Side-chain preferences of a minibinder against the glycerol uptake operon antiterminator

A histidine stood out on the target, the glycerol uptake operon antiterminator regulatory protein from Bacillales. Set in a helix, it offered both a packing surface and hydrogen bonds to the starting design, a minibinder of 63 residues. All structures and binding outcomes here were predicted by computation, and none was measured.

Target sequence: MKKNLHLNDIVQSQVISAIDTKDKIPIAINSGCNVAFLLTGDILLLPSYIKQLHDAGIYVFVHMDFIEGLANDKSAIDYIVKEINPIGIISTKSFVIKLAKKQGLQTIQRLFLIDGNAVNKGIEVTQISKPNAIELLPGIIPKVIDQFTKKSELPIIAGGLIEHPEEIHTALEAGALAVSTGAQTLWNQGL

Starting design: MSLSAKEEIRQFKIKTAKIYIRWLKRQLTRMPKESIYQQLKKLYNKIPDPEVRRMAIEVAKLL

Predicted structure:
């Protein structure tokens, strides 16, 4: 996979499958989502999970915070690059984002922002980590999405608590590039 | 899946495409023009809806 691609060129369906159990991997493969967020696994299982998704032509972002047996350090990033080789990673931790960016991975900074008062603080985090994109949680607060997109040029992915089709459109209307959802019944709603 | 459900998904995707074309228009100064053009071309070809196609052409004219 070409890691110099911009996230805007990678995301084609505007609905991203958030895979939180291994049983959802086959479902994601058959869904039409061309990007997956992998939110489950450990250092022993991750190679098998990534191979299944990569064999299906899916761009995978590995959520570093959810992989058992990985520290949040340079060695973990080296392992991800050498043994897993995903298009990118997701983390809530700015220093993990910075380490991954140095290794040429696409990076998504995950932020949990429940109201507009937190938006400026979230912007400050992105100025430190300088990610390729931002995932805003929860994805069902369009006011927060809108305020963030007005203050940042980074692509926004709305994630968390998106369970109904209309919530997808609400997030996209607010300025998100895409939504991420674990609700597999929504995975056929993407372009 | 029922035919009614398939039609609902089709209409949902048409709306998604319209929203995405508006999003692409906001990217005219932020993304490479070739990238925007390829996305508009993809939507024009994939979504057989007259308004989606008209919107894609209108944004392409701004490139």
């Amino acid at each position: 996979m070409k890691k110099n691609l911009h996230l805007n060129d990678i995301v084609q369906s505007q609905v991203i499958s958030a895979i939180d159990t291994k049983d959802k991997i086959p479902i994601a493969i058959n869904s039409g989502c061309n990007v997956a967020f992998l939110l489950t696994g450990d250092i022993l299982l991750l190679p098998s999970y990534i191979k299944q998704l990569h064999d299906a032509g899916i761009y995978v972002f590995v959520h570093m915070d959810f992989i058992e047996g990985l520290a949040n350090d340079k060695s973990a990033i080296d392992y991800i690059v050498k043994e897993i080789n995903p298009i990118g990673i997701i983390s809530t931790k700015s220093f993990v984002i910075k380490l991954a960016k140095k290794q040429g991975l696409q990076t998504i900074q995950r932020l949990f922002l429940i109201d507009g008062n937190a938006v400026n603080k979230g912007i400050e985090v992105t100025q430190i980590s300088k990610p390729n994109a931002i995932e805003l949680l929860p994805g069902i607060i369009p006011k927060v999405i809108d305020q963030f997109t007005k203050k940042s040029e980074l692509p926004i992915i709305a994630g968390g608590l998106i369970e109904h089709p209309e919530e997808i459109h609400t997030a996209l209307e607010a300025g998100a590039l895409a939504v991420s959802t674990g609700a597999q019944t929504l995975w056929n709603q993407g372009l | 899946m029922s035919l009614s459900a398939k039609e609902e998904i089709r209409q949902f995707k048409i709306k998604t495409a319209k929203i995405y074309i508006r999003w692409l228009k906001r990217q005219l100064t932020r993304m490479p023009k070739e990238s925007i053009y390829q996305q508009l071309k993809k939507l024009y070809n994939k979504i057989p809806d007259p308004e989606v196609r008209r919107m894609a052409i209108e944004v392409a004219k701004l490139l």

The binder's first helix lay across this histidine, His169, while its second helix reached target Asp9, Gln12 and the terminal Leu191. Each trial mutated the running best, initially the starting design, and was judged against it.

The first trial changed binder tyrosine 20 to phenylalanine and was strongly favored by the calculation. This first-helix ring had rested against target Gln14, and without its hydroxyl it also reached Leu177 and Leu191. A wholly nonpolar ring probably suited these leucines better. The mutation was carried forward.

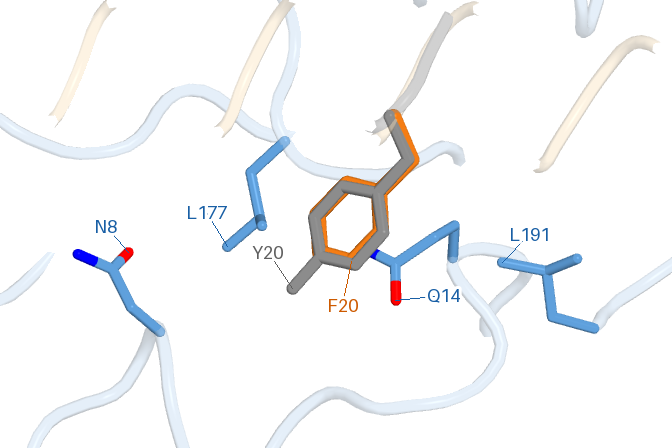
Tyrosine 20 (gray) to phenylalanine (orange), with target Asn8, Gln14, Leu177 and Leu191 in blue. In every panel, a dashed line is a polar contact in that particular model; only those that persist from model to model count as bonds in the text.

Phenylalanine 12 to leucine, with isoleucine 19 to tryptophan, was strongly disfavored. In the first helix, Phe12 had covered target Pro165, Ile168, His169 and Gln189, while Ile19 met His169, Leu172 and Glu173. The variant could not be placed reliably. Lost aromatic surface, added bulk or both may have been responsible.

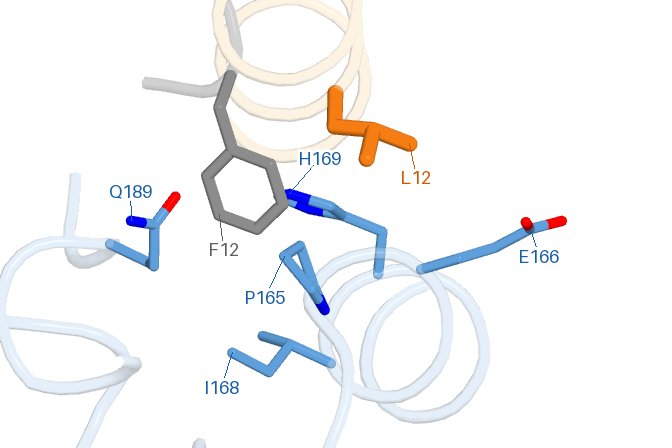
Phenylalanine 12 to leucine, with target Pro165, Ile168, His169 and Gln189.

Tryptophan 23 to tyrosine, further along that helix, was favored and joined the running best. The indole had lain against target Gly175 and Leu177, donating a hydrogen bond to the Gly175 backbone. Tyrosine gave up that bond but kept the packing and added Ala176, suggesting that the smaller ring fitted this loop more closely.

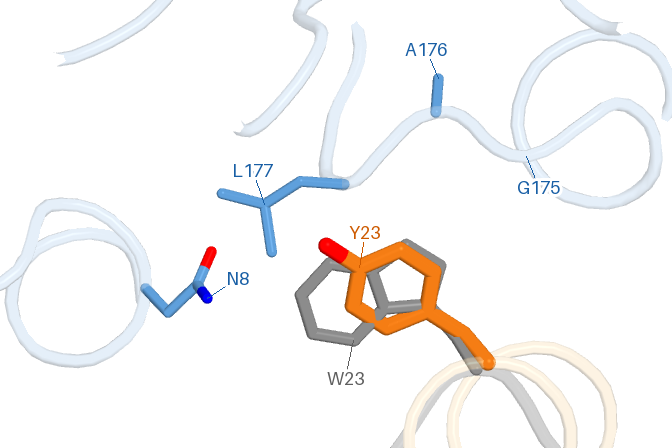
Tryptophan 23 to tyrosine, with target Asn8, Gly175, Ala176 and Leu177.

Changing glutamate 34 to lysine in the second helix was heavily disfavored by the calculation. Neither side chain engaged the target consistently, so the contacts did not explain the cost of reversing this charge.

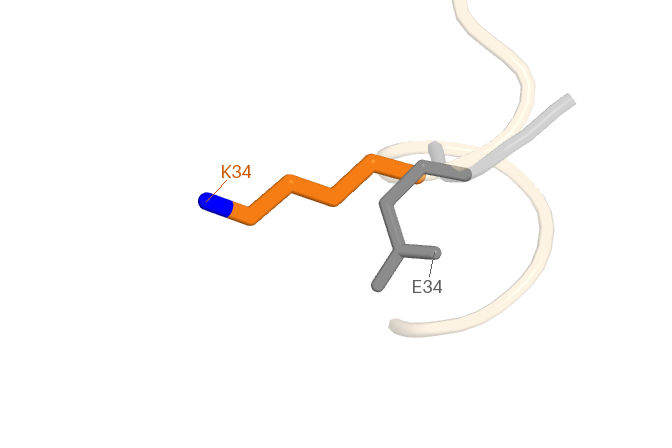
Glutamate 34 to lysine, with no target residue near enough to draw.

Glutamine 39 to asparagine, also in the second helix, was essentially neutral and was not retained. Both amides only grazed target Asn8 and Asp9. A salt bridge appeared between binder Arg22 and target Glu173, without an evident net benefit.

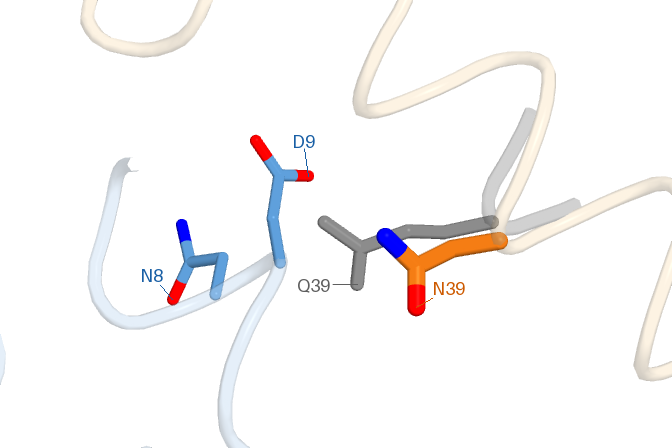
Glutamine 39 to asparagine, with target Asn8 and Asp9.

The next trial paired alanine 17 to threonine with phenylalanine 20 to asparagine, and the calculation strongly disfavored it. Position 17 lost its faint contact with target Leu191, and Asn20 kept Gln14 but reached neither Leu177 nor Leu191. Binder Thr16 gained packing against target Gln14, while binder Lys46 lost its hydrogen bond to the Leu191 backbone. Reduced nonpolar cover for the leucines was a plausible cause, though neither mutation was tested alone.

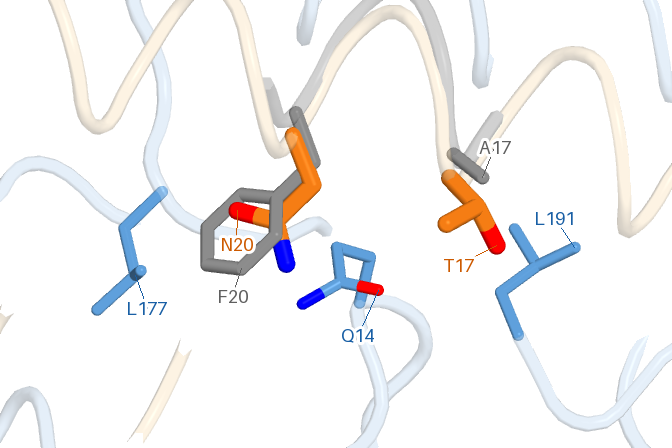
Phenylalanine 20 to asparagine and alanine 17 to threonine, with target Gln14, Leu177 and Leu191.

Arginine 30 to tyrosine, in the loop after the first helix, was disfavored by a wide margin. Arginine had leaned on target Glu153, and the variant had no dependable predicted arrangement. A flexible, positive side chain may have suited that acidic neighbor better than a neutral ring.

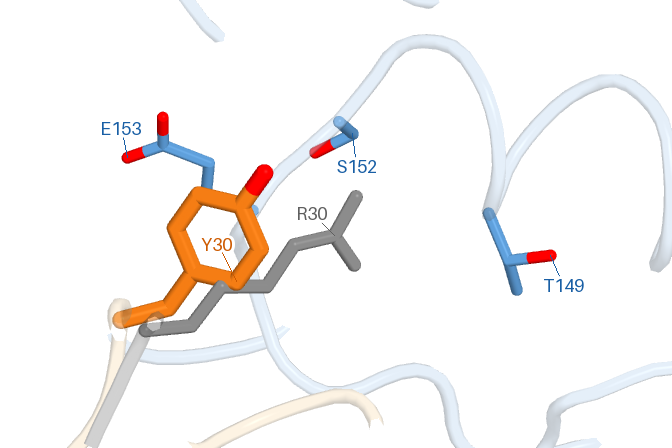
Arginine 30 to tyrosine, with target Thr149, Ser152 and Glu153.

In the second helix, lysine 46 to valine was strongly disfavored. Lysine had packed against target Leu191 and hydrogen-bonded to its backbone, whereas the short, nonpolar valine made no lasting contact. New interactions of binder Arg22 with target Glu173 and binder Pro32 with target His6 apparently did not compensate.

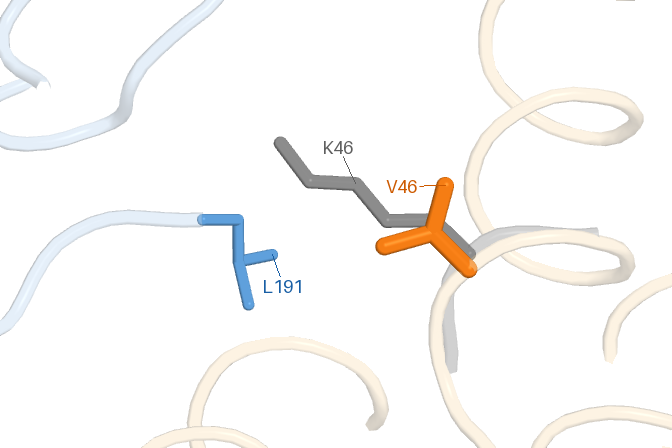
Lysine 46 to valine, with target Leu191.

When threonine 16 was changed to tryptophan, the calculation disfavored the design sharply. This small first-helix residue had hydrogen-bonded to target His169 and touched Leu191. No reliable complex emerged with tryptophan, perhaps because the indole could neither fit the space nor replace the hydroxyl.

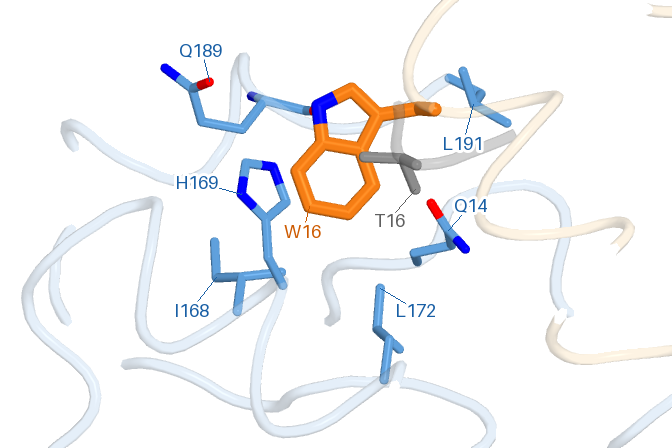
Threonine 16 to tryptophan, with target Gln14, His169, Leu172 and Leu191.

The neighboring mutation, lysine 15 to arginine, was disfavored. Arginine preserved lysine's packing against target His169 and added both a hydrogen bond to it and a salt bridge with Glu166. These gains left the outcome unexplained, and showed that extra polar contacts need not improve a design.

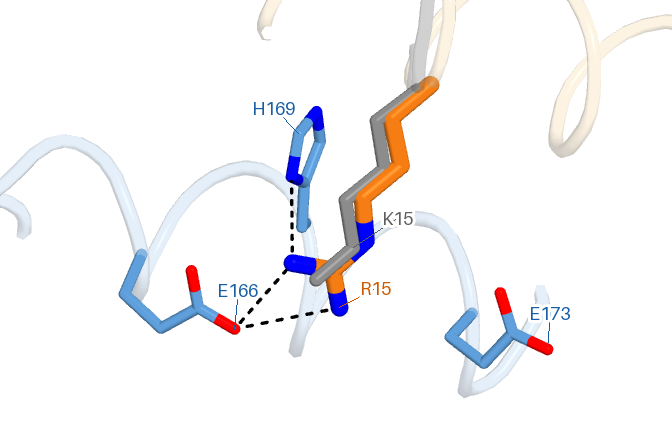
Lysine 15 to arginine, with target Glu166, His169 and Glu173.

Tyrosine 23 to arginine and arginine 26 to serine, made together in the first helix, were strongly disfavored. Tyr23 had covered target Gly175, Ala176 and Leu177, while Arg26 only brushed Leu172, Glu173 and Gly175. The binder's placement became uncertain. Losing the ring may have mattered, but the two effects could not be separated.

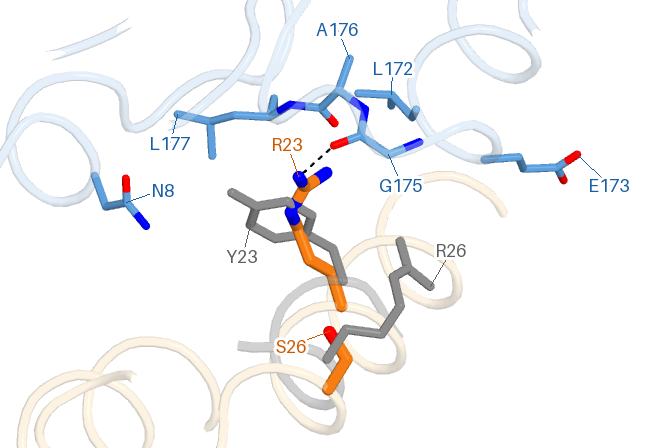
Tyrosine 23 to arginine and arginine 26 to serine, with target Leu172, Glu173, Gly175, Ala176 and Leu177.

At the binder's amino terminus, methionine 1 to leucine was heavily disfavored. Both residues made only glancing contact with target Asn188. Binder Tyr23 lost its packing against target Ala176, but nothing at position 1 itself accounted for so large an effect.

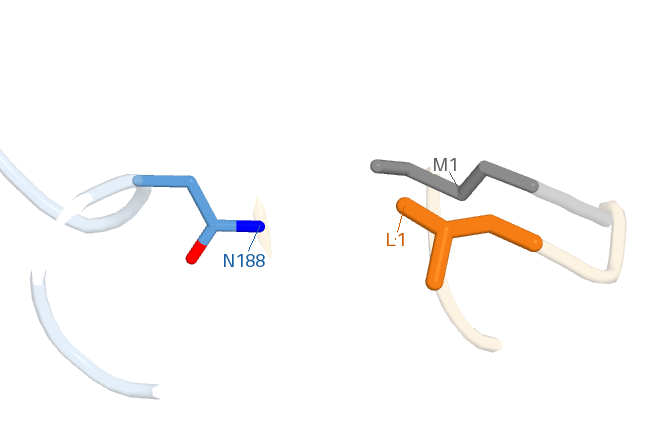
Methionine 1 to leucine, with target Asn188.

Isoleucine 9 to leucine, combined with lysine 42 to arginine, was favored by the calculation and became the running best. In the first helix, Leu9 settled against target Gln189, which isoleucine had only skimmed. In the second, Arg42 turned a marginal contact with target Gln12 into packing and a hydrogen bond to its backbone. Binder Lys13 also gained a bond to the backbone of target Asn188. Leucine's different branching or arginine's longer reach could have helped, but neither was isolated.

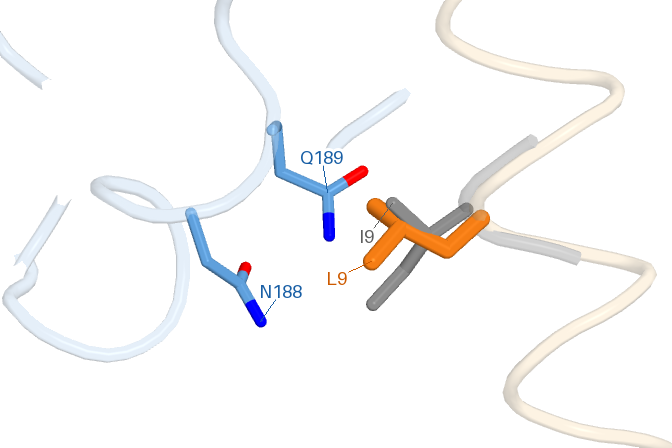
Isoleucine 9 to leucine, with target Asn188 and Gln189.

Lysine 15 to histidine was strongly disfavored. Whereas lysine had lain along target His169, histidine met target Phe112 in a different binding arrangement. The short ring was perhaps a poor substitute for lysine's slender, flexible chain.

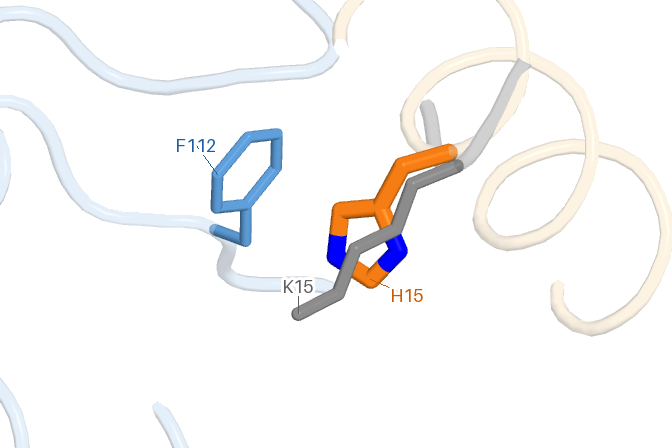
Lysine 15 to histidine, with target Phe112 and the old binder overlaid on the new pose.

A trial of lysine 15 to phenylalanine with arginine 30 to lysine was disfavored by a large margin. The binder again sat differently: position 15 exchanged target His169 for Phe112, and position 30 left target Glu153 without finding a steady partner. The resemblance to the histidine variant pointed to position 15, although the loop mutation may have contributed.

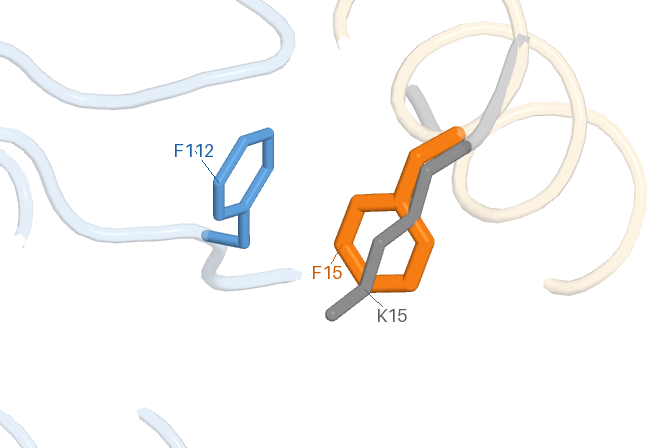
Lysine 15 to phenylalanine, with target Phe112 and the old binder overlaid on the new pose.

Phenylalanine 20 to leucine was disfavored by the calculation. In the running best, Phe20 now packed only against target Gln14, and leucine did likewise, but binder Lys46 lost its packing against target Leu191. Taken with the earlier variants, this suggested that position 20 was best served by a side chain both aromatic and nonpolar.

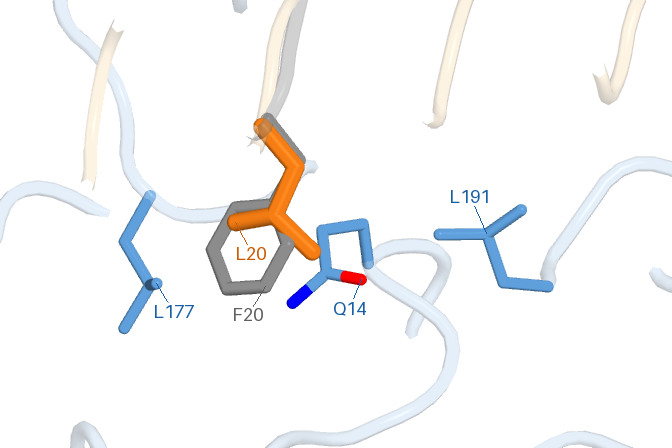
Phenylalanine 20 to leucine, with target Gln14, Leu177 and Leu191.

Methionine 1 to glycine was strongly disfavored. Removing the side chain ended a slight contact with target Asn188, but leucine had kept that contact and also fared poorly, so the preference for methionine remained unexplained.

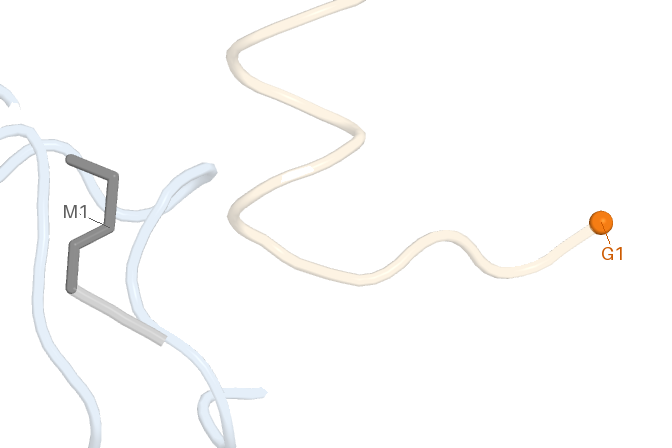
Methionine 1 to glycine, with the old binder overlaid on the new pose and no target residue near enough to draw.

With lysine 46 changed to methionine, the design was heavily disfavored. The hydrogen bond and packing at target Leu191 disappeared, and methionine met target Glu163 in an altered pose. Since both short and long nonpolar replacements fared poorly, lysine's charged amine was probably the important feature.

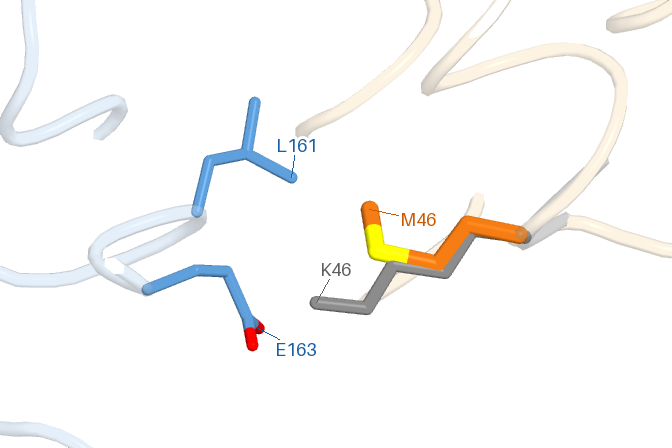
Lysine 46 to methionine, with target Leu161 and Glu163 and the old binder overlaid on the new pose.

The best design overall carried isoleucine 9 to leucine, tyrosine 20 to phenylalanine, tryptophan 23 to tyrosine and lysine 42 to arginine. The calculation strongly favored it over the start and predicted its interface with confidence.

Final design: MSLSAKEELRQFKIKTAKIFIRYLKRQLTRMPKESIYQQLKRLYNKIPDPEVRRMAIEVAKLL

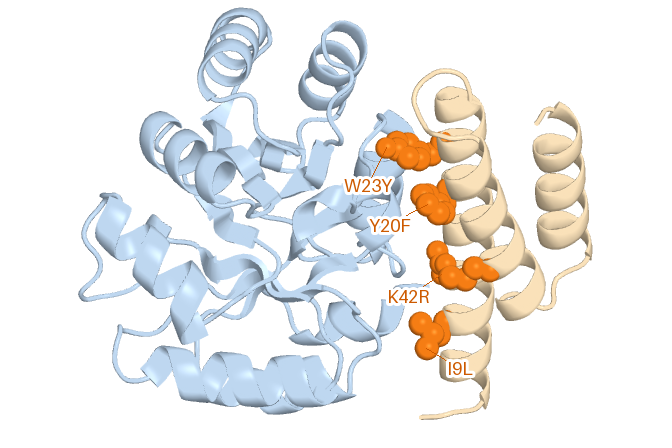
The final complex, with the target pale blue, the binder pale orange and side chains that differ from the start as orange spheres.

The predictions favored a binder whose first helix surrounded target His169 with an aromatic Phe12, a flexible Lys15, a small hydrogen-bonding Thr16 and an aliphatic Ile19. They preferred a nonpolar ring at position 20, beside target Gln14, and tyrosine at position 23, against the target loop from Gly175 to Leu177. Around this core, long basic side chains served well: binder Arg22 and Arg30 met target Glu173 and Glu153, while binder Lys13, Arg42 and Lys46 bonded to the target backbone. Leu9 and Arg42 were supported only as a pair.

The changes to avoid, by the same predictions, were rings or arginine at binder position 15, a bulky residue at 16, tyrosine at 30 and nonpolar side chains at 46. Met1 and Glu34 were also best retained, although their contacts gave no reason why.